The surface of immunity protein 7, a bacterial protein, that the binder covered was polar and largely acidic. Its loops presented glutamate, aspartate, asparagine and glycine, flanked by a helix with two asparagines and a leucine and by strands offering cysteine, leucine, threonine and tyrosine. Every structure and every verdict on binding given here was computed, not measured.

Target, immunity protein 7: MIEVNGWAVIRESYKEEDDDNELLNSIVKQIESKLNELDYRNEFYSLKCLNGTYHLSIMVNHNHRTVTEHVIDFFKWIAQISKGSYGIMYVQDDEDIERGNEDKFKVWSMKKGKVVELNDIYLSPLNPEIEE

Starting binder, a 94-residue minibinder: HPGMSREERKREAERMAEEIKQDLAEAKQLLAQLKQNPGNQEAMQRLLRLIQKLQAQVAEALAVGGEDEEIYKRLSQYRKNANKLPRLAVKAGQ

Predicted complex (target, then binder):
């Protein structure tokens, strides 16, 4: 079973002085259009405007790796079209025994147009036995 | 706005939003002048007055037509932009 919990704040620029509402609205329209093309769009994703800021929420629970790969690709695509956006996804695959990740999260960090895969240092290991 | 219909409030808020857009563009120009010349006291004073005007304009426009979803989204962006201006002005004047 694979779990994804994540979010992103959608921004047109990572510098505050580079406000561009037309660019932001164009980015948001692209994201809305992409969401309408995706399977599970209403099950996995929520895009809300709160106080003039757009927030994307990602919540996934399923057993098929290809679906998770598409979620990660979507997250990467958002970074590419919106250089100011930032966010994070926590991914847990309890069947990834070969890599020893069955008890760990992998973290996908979005910042400045890039998404980086990291090991989680905050919630992992999920079953703490020796650090008590 | 007891005497205005929903459509009348929407039209008035749209007019106010266009004025706010123009004033935000002027504020951006003043910030650019300050970044090129941080000691430009005239530009700083004009920007500070414009910030106060913008804060009042956005509040009034939201009161007039903020019930409309598209007007609210637009004005919320302007409020966010205006709320950043004081800190950006201080930074540009350094």
């Amino acid at each position: 079973m694979i779990e994804v919990n994540g979010w992103a704040v959608i921004r047109e620029s990572y510098k505050e002085e580079d406000d561009d509402n037309e660019l932001l609205n164009s980015i948001v329209k692209q994201i809305e259009s992409k969401l309408n093309e995706l399977d599970y769009r209403n099950e996995f994703y929520s895009l809300k405007c709160l106080n003039g800021t757009y927030h994307l929420s990602i919540m996934v629970n399923h057993n098929h790796r290809t679906v998770t790969e598409h979620v990660i690709d979507f997250f990467k695509w958002i970074a590419q079209i919106s250089k100011g956006s930032y966010g994070i996804m926590y991914v847990q695959d309890d069947e990834d025994i070969e890599r020893g990740n069955e008890d760990k999260f992998k973290v996908w960090s979005m910042k400045k147009g890039k998404v980086v895969e990291l090991n989680d240092i905050y919630l992992s290991p999920l079953n703490p036995e020796i650090e008590e | 706005h007891p005497g205005m219909s929903r459509e009348e409030r929407k039209r008035e808020a749209e007019r106010m939003a266009e004025e706010i857009k123009q004033d935000l563009a002027e504020a951006k120009q003043l910030l650019a002048q300050l970044k090129q010349n941080p000691g430009n006291q005239e530009a700083m004073q004009r920007l500070l007055r414009l910030i106060q005007k913008l804060q009042a304009q956005v509040a009034e426009a939201l009161a007039v037509g903020g019930e409309d979803e598209e007007i609210y989204k637009r004005l919320s962006q302007y409020r966010k932009n205006a709320n950043k201006l004081p800190r950006l002005a201080v930074k540009a004047g350094q």

The binder met this surface with its first and third helices. On helix 1, K21 and K35 formed salt bridges with target E22 and E17, and K28 hydrogen-bonded to the backbone of target D19. On helix 3, K73 lay against C49, S76 against N51, and L88 over E16 and E17. Q77 touched N21 and hydrogen-bonded to N25, R79 hydrogen-bonded to N51, and K80 reached the backbone of G52. N81 hydrogen-bonded to D19 and N21, while K84 and R87 formed salt bridges with D19 and E16. This design was the first template.

The first mutant combined K28N on helix 1 with S76T and K80S on helix 3. It was predicted to be probably a much worse binder, and the template stayed. K28 and K80 had each held a target backbone, at D19 and G52, and S76 had rested on N51. The model gave no trustworthy placement for the replacements. One plausible reason is that asparagine and serine are shorter than lysine and carry no charge, but the three swaps were not separated.

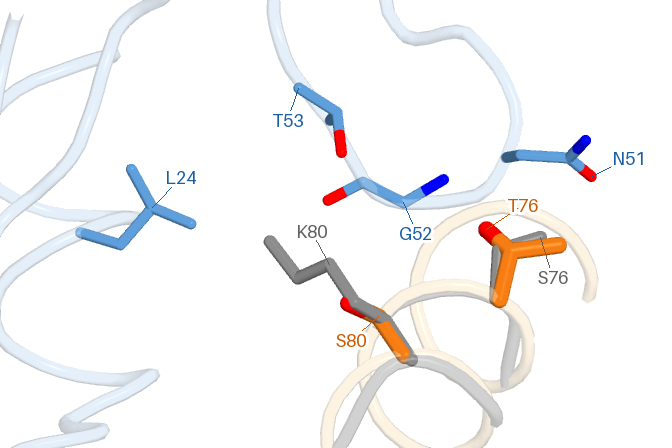
Close-up of K80S and S76T, laid onto the earlier design's pose, with the old side chains gray, the new ones orange and target residues L24, N51, G52 and T53 blue. Throughout, dashed lines are the polar contacts of just the one model drawn; the description keeps to bonds found in a majority of the models.

K80E was then made alone, at the helix 3 position beside target G52. In the K80E mutant, the binder's predicted hold on the target was much weaker, and the template was kept. K80 had lain against G52 and hydrogen-bonded to its backbone; no reliable pose showed what E80 did instead. The likely problem was charge, since the swap put a negative side chain on a binder facing a largely acidic surface.

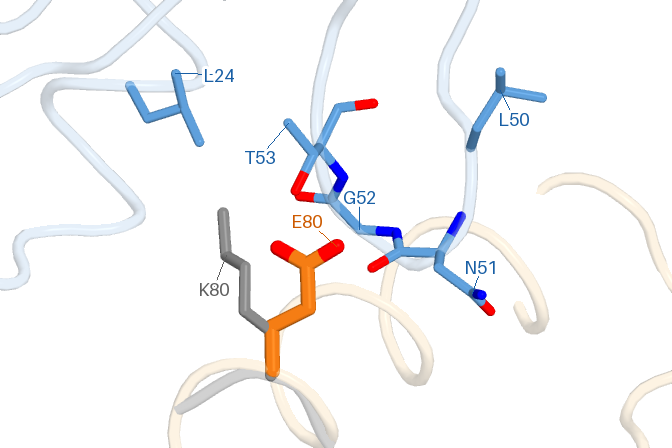
Close-up of K80E, laid onto the earlier design's pose, with target residues L24, L50, N51, G52 and T53.

The next mutant changed three helix 3 positions: Q77H, R79E and K84R. According to the prediction, it bound the target far worse than the template, which was retained. Q77 had served N21 and N25, R79 had hydrogen-bonded to N51, and K84 had paired with D19. The new contacts could not be read with confidence. R79E reversed a charge near an acidic surface, which may have hurt, though the blame cannot be divided among the swaps.

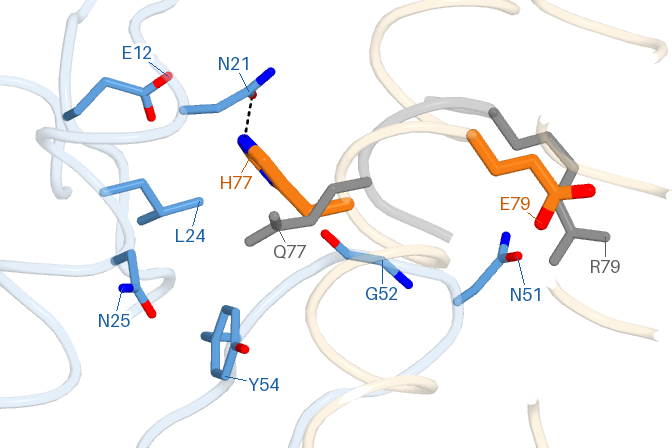
Close-up of Q77H and R79E, with target residues E12, N21, L24, N25, N51, G52 and Y54.

Q22A on helix 1 was combined with K73V and K84R on helix 3. This mutant was predicted to be probably a better binder, and it became the template. Position 22 made no lasting target contact before or after. K73 had lain against C49, whereas V73 only grazed C49 and Y54. K84 had bridged to D19 alone; R84 bridged to both E16 and D19 and rested on E16. K28 also gained a salt bridge with D19, while L88 lost its contact with E16. The added pairing with acidic residues may explain the gain, but the swaps came together.

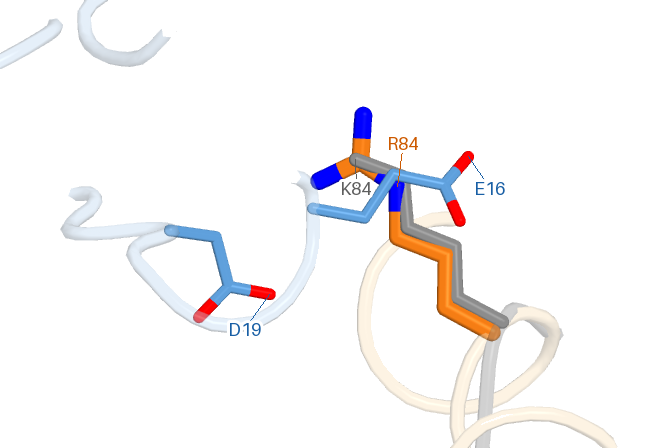
Close-up of K84R, with target residues E16 and D19.

On this template, E26Q on helix 1, E67D in a loop and R84K on helix 3 were introduced together. In this mutant, the binder's hold on the target was predicted to be weaker, so the template stood. Positions 26 and 67 made no lasting contact in either version. K84 still rested on E16 but bridged only to D19, and K28 lost its salt bridge with D19, although L88 regained E16. Fewer charge pairs with the target probably contributed.

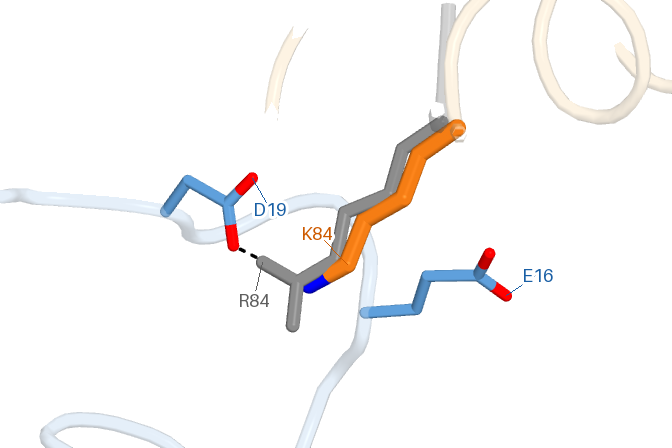
Close-up of R84K, with target residues E16 and D19.

R11A and R15A on helix 1 were joined by V58A on helix 2. According to the prediction, this mutant bound the target better than the template and replaced it. None of the three positions touched the target steadily before or after the swaps. Elsewhere, Y72 gained a hydrogen bond to the backbone of N51, but the contacts do not show how the swaps led to this or which of them mattered.

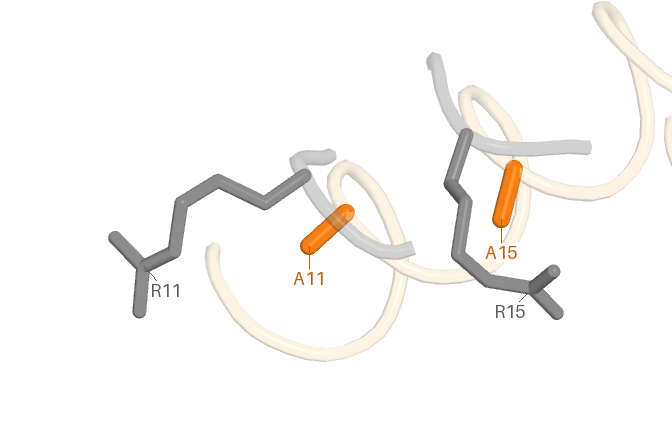
Close-up of R11A and R15A, with no target residue close enough to be drawn.

Three helix 3 swaps followed: Y72R, Y78F and R84K. The mutant was predicted to be probably a worse binder, and the template was kept. R72 lost the hydrogen bond that Y72 had made to the backbone of N51. F78 grazed N21 just as Y78 had. At position 84, the salt bridge moved from E16 to D19. N81 came to rest on D19, but K28 lost both its contacts with D19, and S76 lost its hydrogen bond to the backbone of G52. The net loss of polar contacts fits the result, without showing which swap caused it.

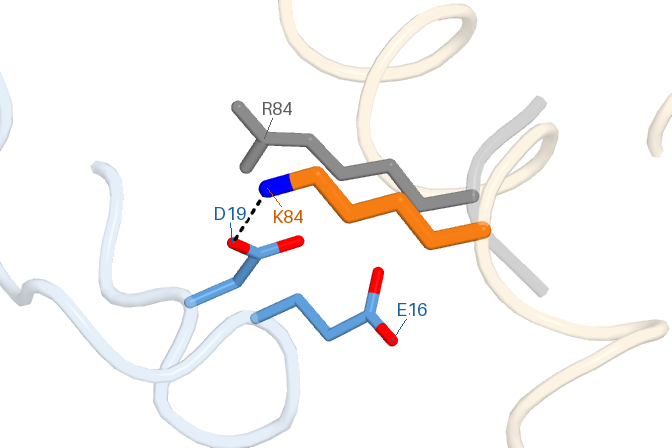
Close-up of R84K, with target residues E16 and D19.

K28E on helix 1 was then paired with S76Q and R79M on helix 3. In this mutant, the binder's predicted hold on the target was much weaker; the template remained. K28 had both bridged to D19 and hydrogen-bonded to its backbone, S76 had contacted N51 and G52, and R79 had hydrogen-bonded to N51. No dependable pose revealed the new contacts. K28E would set a negative charge against the negative D19, a probable source of trouble, though not an isolated one.

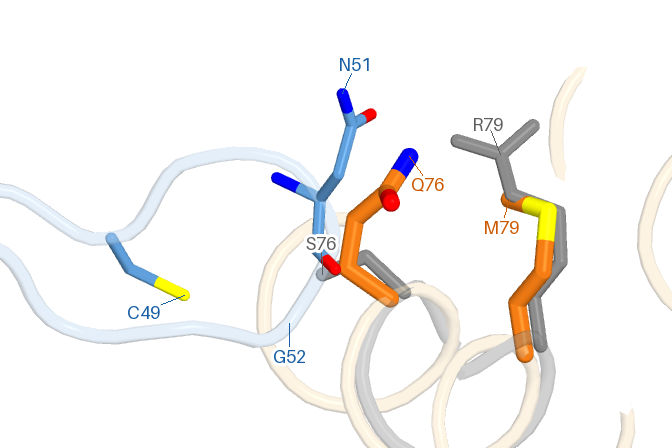
Close-up of S76Q and R79M, laid onto the earlier design's pose, with target residues C49, N51 and G52.

The next set was K28A on helix 1 with V73F and K91L on helix 3. According to the prediction, this mutant bound the target far worse than the template, which was unchanged. K28 had held D19, V73 had lain against C49, and K91 had only brushed E17. The replacements had no trustworthy placement. Alanine cannot supply the charge that K28 offered to D19, which may be part of the reason; the larger F73 remains untested by itself.

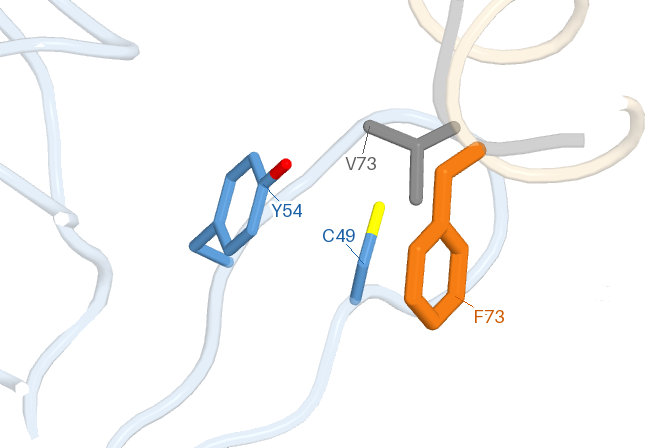
Close-up of V73F, with target residues C49 and Y54.

K28R on helix 1 was tried with Q77N and R84Q on helix 3. The mutant was predicted to be probably a much worse binder, and the template stayed. Q77 had rested on N21 and G52 and hydrogen-bonded to N25, while R84 had bridged to E16. The new contacts were not resolved reliably. K28R kept its positive charge, so charge loss at 28 cannot be the explanation; R84Q, however, removed the charge that had paired with E16.

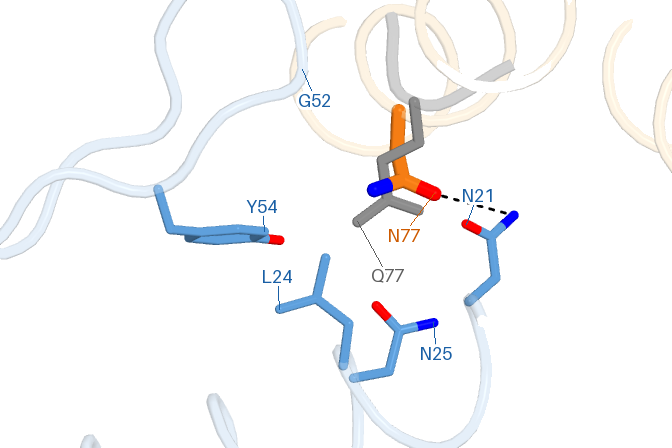
Close-up of Q77N, with target residues N21, L24, N25, G52 and Y54.

I51V was a single swap on helix 2, away from the target. In the I51V mutant, the binder's hold on the target was predicted to be stronger, and this became the template. Neither isoleucine nor valine made a steady target contact, so the interface offers no direct explanation.

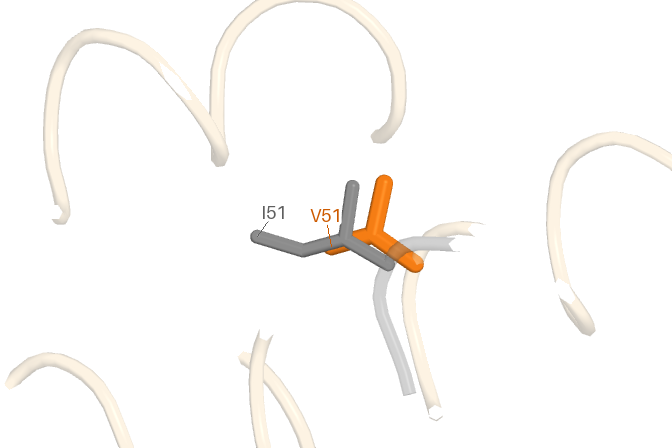
Close-up of I51V, with no target residue close enough to be drawn.

M4L in a loop was combined with N81K and L88M on helix 3. According to the prediction, this mutant bound the target far worse than the template, which was kept. Position 4 touched nothing on the target. N81 had hydrogen-bonded to D19 and N21; K81 merely grazed them. M88 had only slight contact with E16 and E17, where L88 had rested on E17. K80 traded the backbone of G52 for a hydrogen bond to T53, and K28 lost its salt bridge with D19. Losing the polar contacts of N81 probably mattered, even though lysine brought a positive charge.

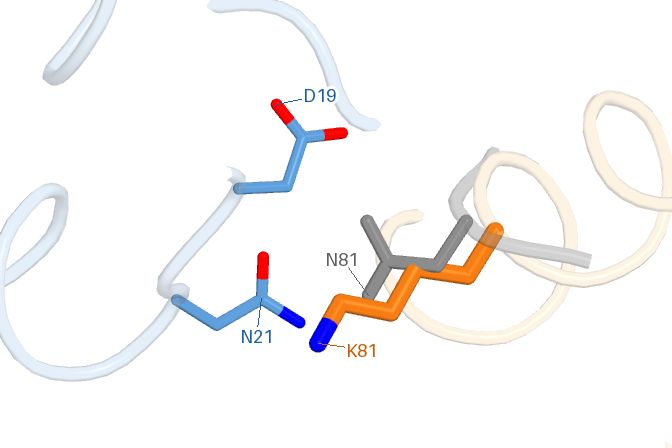
Close-up of N81K, with target residues D19 and N21.

M4L was then made alone. It was predicted to be probably a neutral change, and the template was retained. Both residues are nonpolar, and neither made a lasting target contact, which fits the result. This swap is therefore unlikely to account for much of the preceding loss.

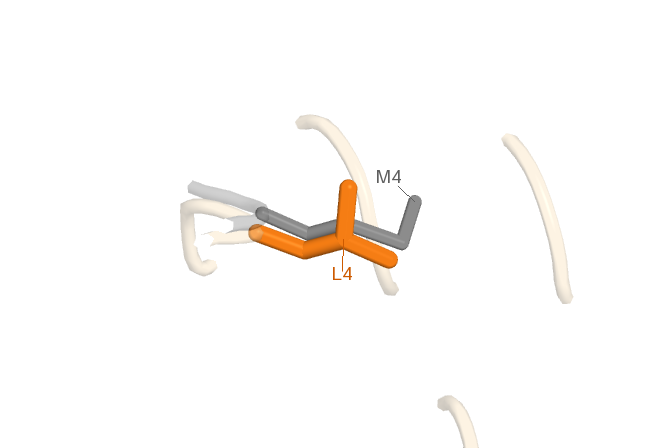
Close-up of M4L, with no target residue close enough to be drawn.

E42Q changed a helix 2 residue. In the E42Q mutant, the binder's predicted hold on the target was essentially unchanged, and the template stayed. The swap removed a negative charge, but position 42 had no steady target contact with either residue, so little effect is unsurprising.

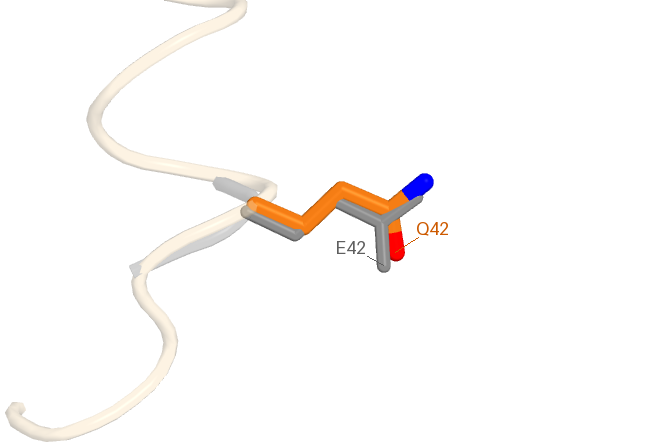
Close-up of E42Q, with no target residue close enough to be drawn.

Y78M, N81Y and R84N were introduced together on helix 3. According to the prediction, the mutant bound the target far worse than the template, which was kept. M78 lost the slight touch Y78 had on N21, and Y81 lost the hydrogen bonds to D19 and N21. R84 had bridged to E16 and D19, but N84 only skimmed them, and K28 released D19. The uncharged N84 could not form salt bridges, a likely part of the loss.

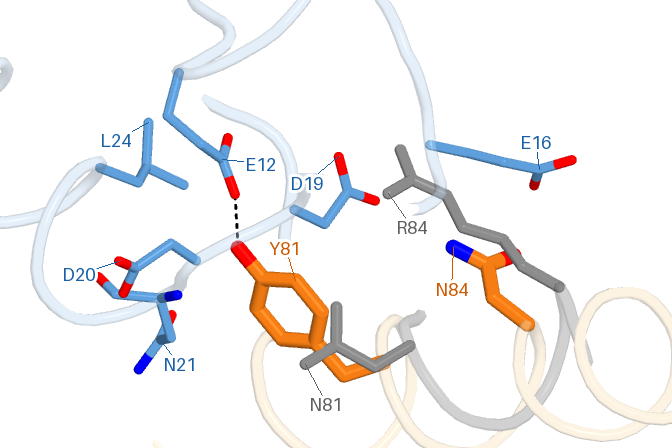
Close-up of N81Y and R84N, with target residues E12, E16, D19, D20, N21 and L24.

K35M on helix 1 was joined by N81F and R84M on helix 3. The mutant was predicted to be probably a much worse binder, and the template was unchanged. K35 had only grazed E17, whereas N81 and R84 had held D19, N21 and E16. The model did not place the new side chains reliably. All three are nonpolar and poorly matched to polar, acidic neighbors, which may explain the result.

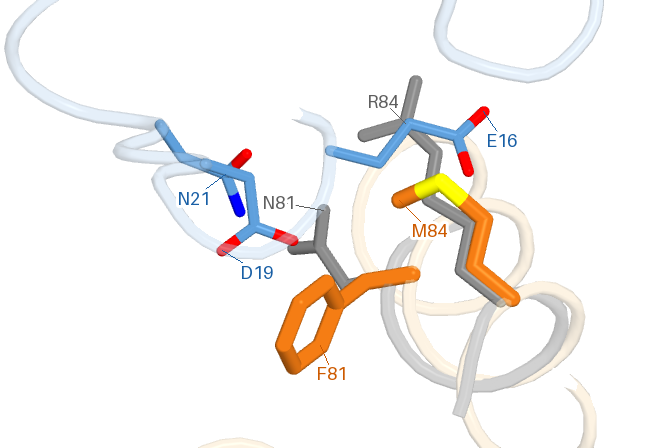
Close-up of N81F and R84M, laid onto the earlier design's pose, with target residues E16, D19 and N21.

V51I on helix 2 was combined with V73K and R84K on helix 3. In this mutant, the binder's predicted hold on the target was much weaker, and the template remained. Position 51 still made no steady contact. V73 had lain against C49 and Y54, but K73 kept only C49. K84 stayed with D19 and lost E16; L88 gained E16, while K28 lost D19. The reduced charge pairing may have contributed, alongside the other swaps.

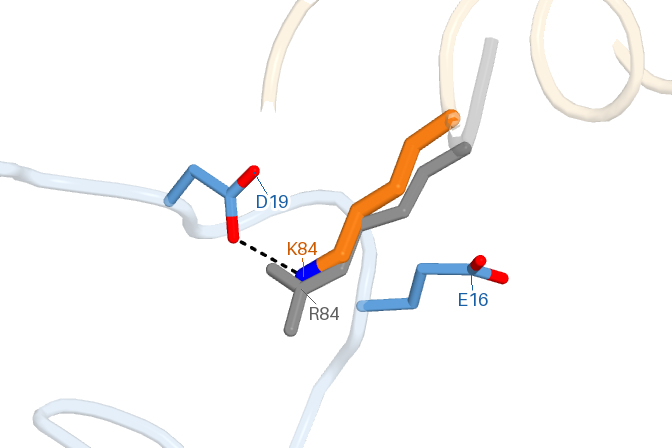
Close-up of R84K, with target residues E16 and D19.

V73K was also made alone. According to the prediction, it bound the target worse than the template, which was kept. K73 still lay against C49 but lost Y54. Nonpolar valine probably suits this spot better than charged lysine. The drop was smaller than in the preceding triple mutant, so the other swaps there probably added to the harm.

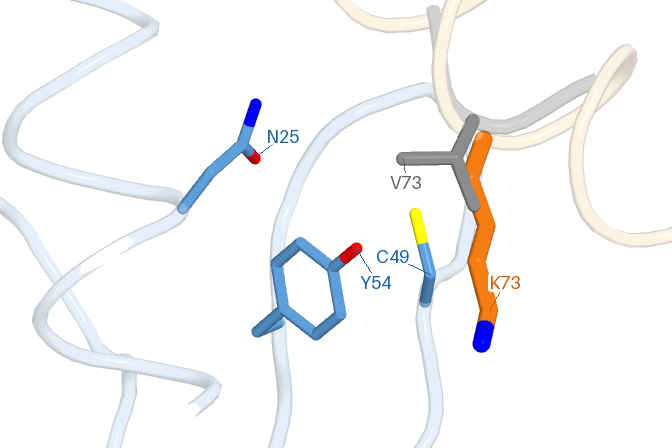
Close-up of V73K, with target residues N25, C49 and Y54.

The best design was therefore the I51V template, which also carried Q22A, K73V, K84R, R11A, R15A and V58A. It was predicted to bind far better than the starting design.

Best design: HPGMSREERKAEAEAMAEEIKADLAEAKQLLAQLKQNPGNQEAMQRLLRLVQKLQAQAAEALAVGGEDEEIYVRLSQYRKNANRLPRLAVKAGQ

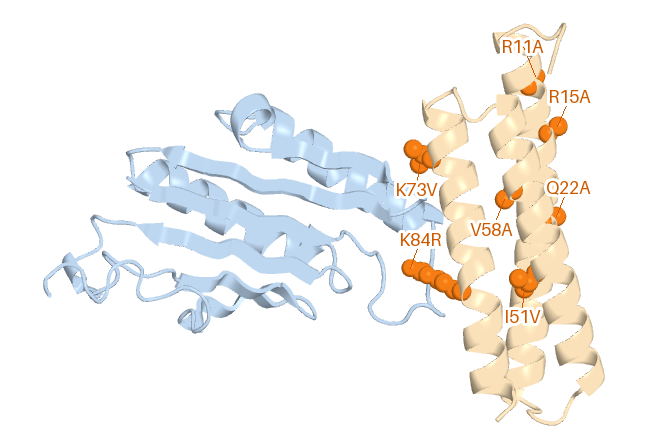
The whole complex, with the target pale blue, the binder pale orange and the side chains that differ from the start shown as orange spheres.

The predictions favored a binder that answers this target's acidic loops with positive charge and its asparagine- and glycine-rich parts with polar side chains. Helix 3 carried most of the interface. R84 faced E16 and D19; lysine there appeared only in weaker combinations once arginine was in place, and uncharged residues only in much weaker ones. K28 on helix 1 supported the same region through D19, and every combination that replaced it, even with arginine, lost heavily. K80 should stay positive beside G52: glutamate alone was predicted to be very damaging.

N81, Q77, S76 and R79 formed the polar center, meeting D19, N21, N25, N51 and G52. Their replacements all fell in losing groups, so keeping them is the cautious choice, not a proven need. Position 73 favored compact, nonpolar valine over lysine against C49 and Y54; phenylalanine remains unresolved. Y72 was worth keeping for its contact with N51, and R87 and L88 completed the edge near E16 and E17. Away from the interface, M4L and E42Q changed little, yet I51V helped, so distant positions can matter for reasons the contacts do not reveal. Above all, the predictions warned against negative charge facing the acidic loops and against trading the polar contacts of helix 3 for bulk or grease.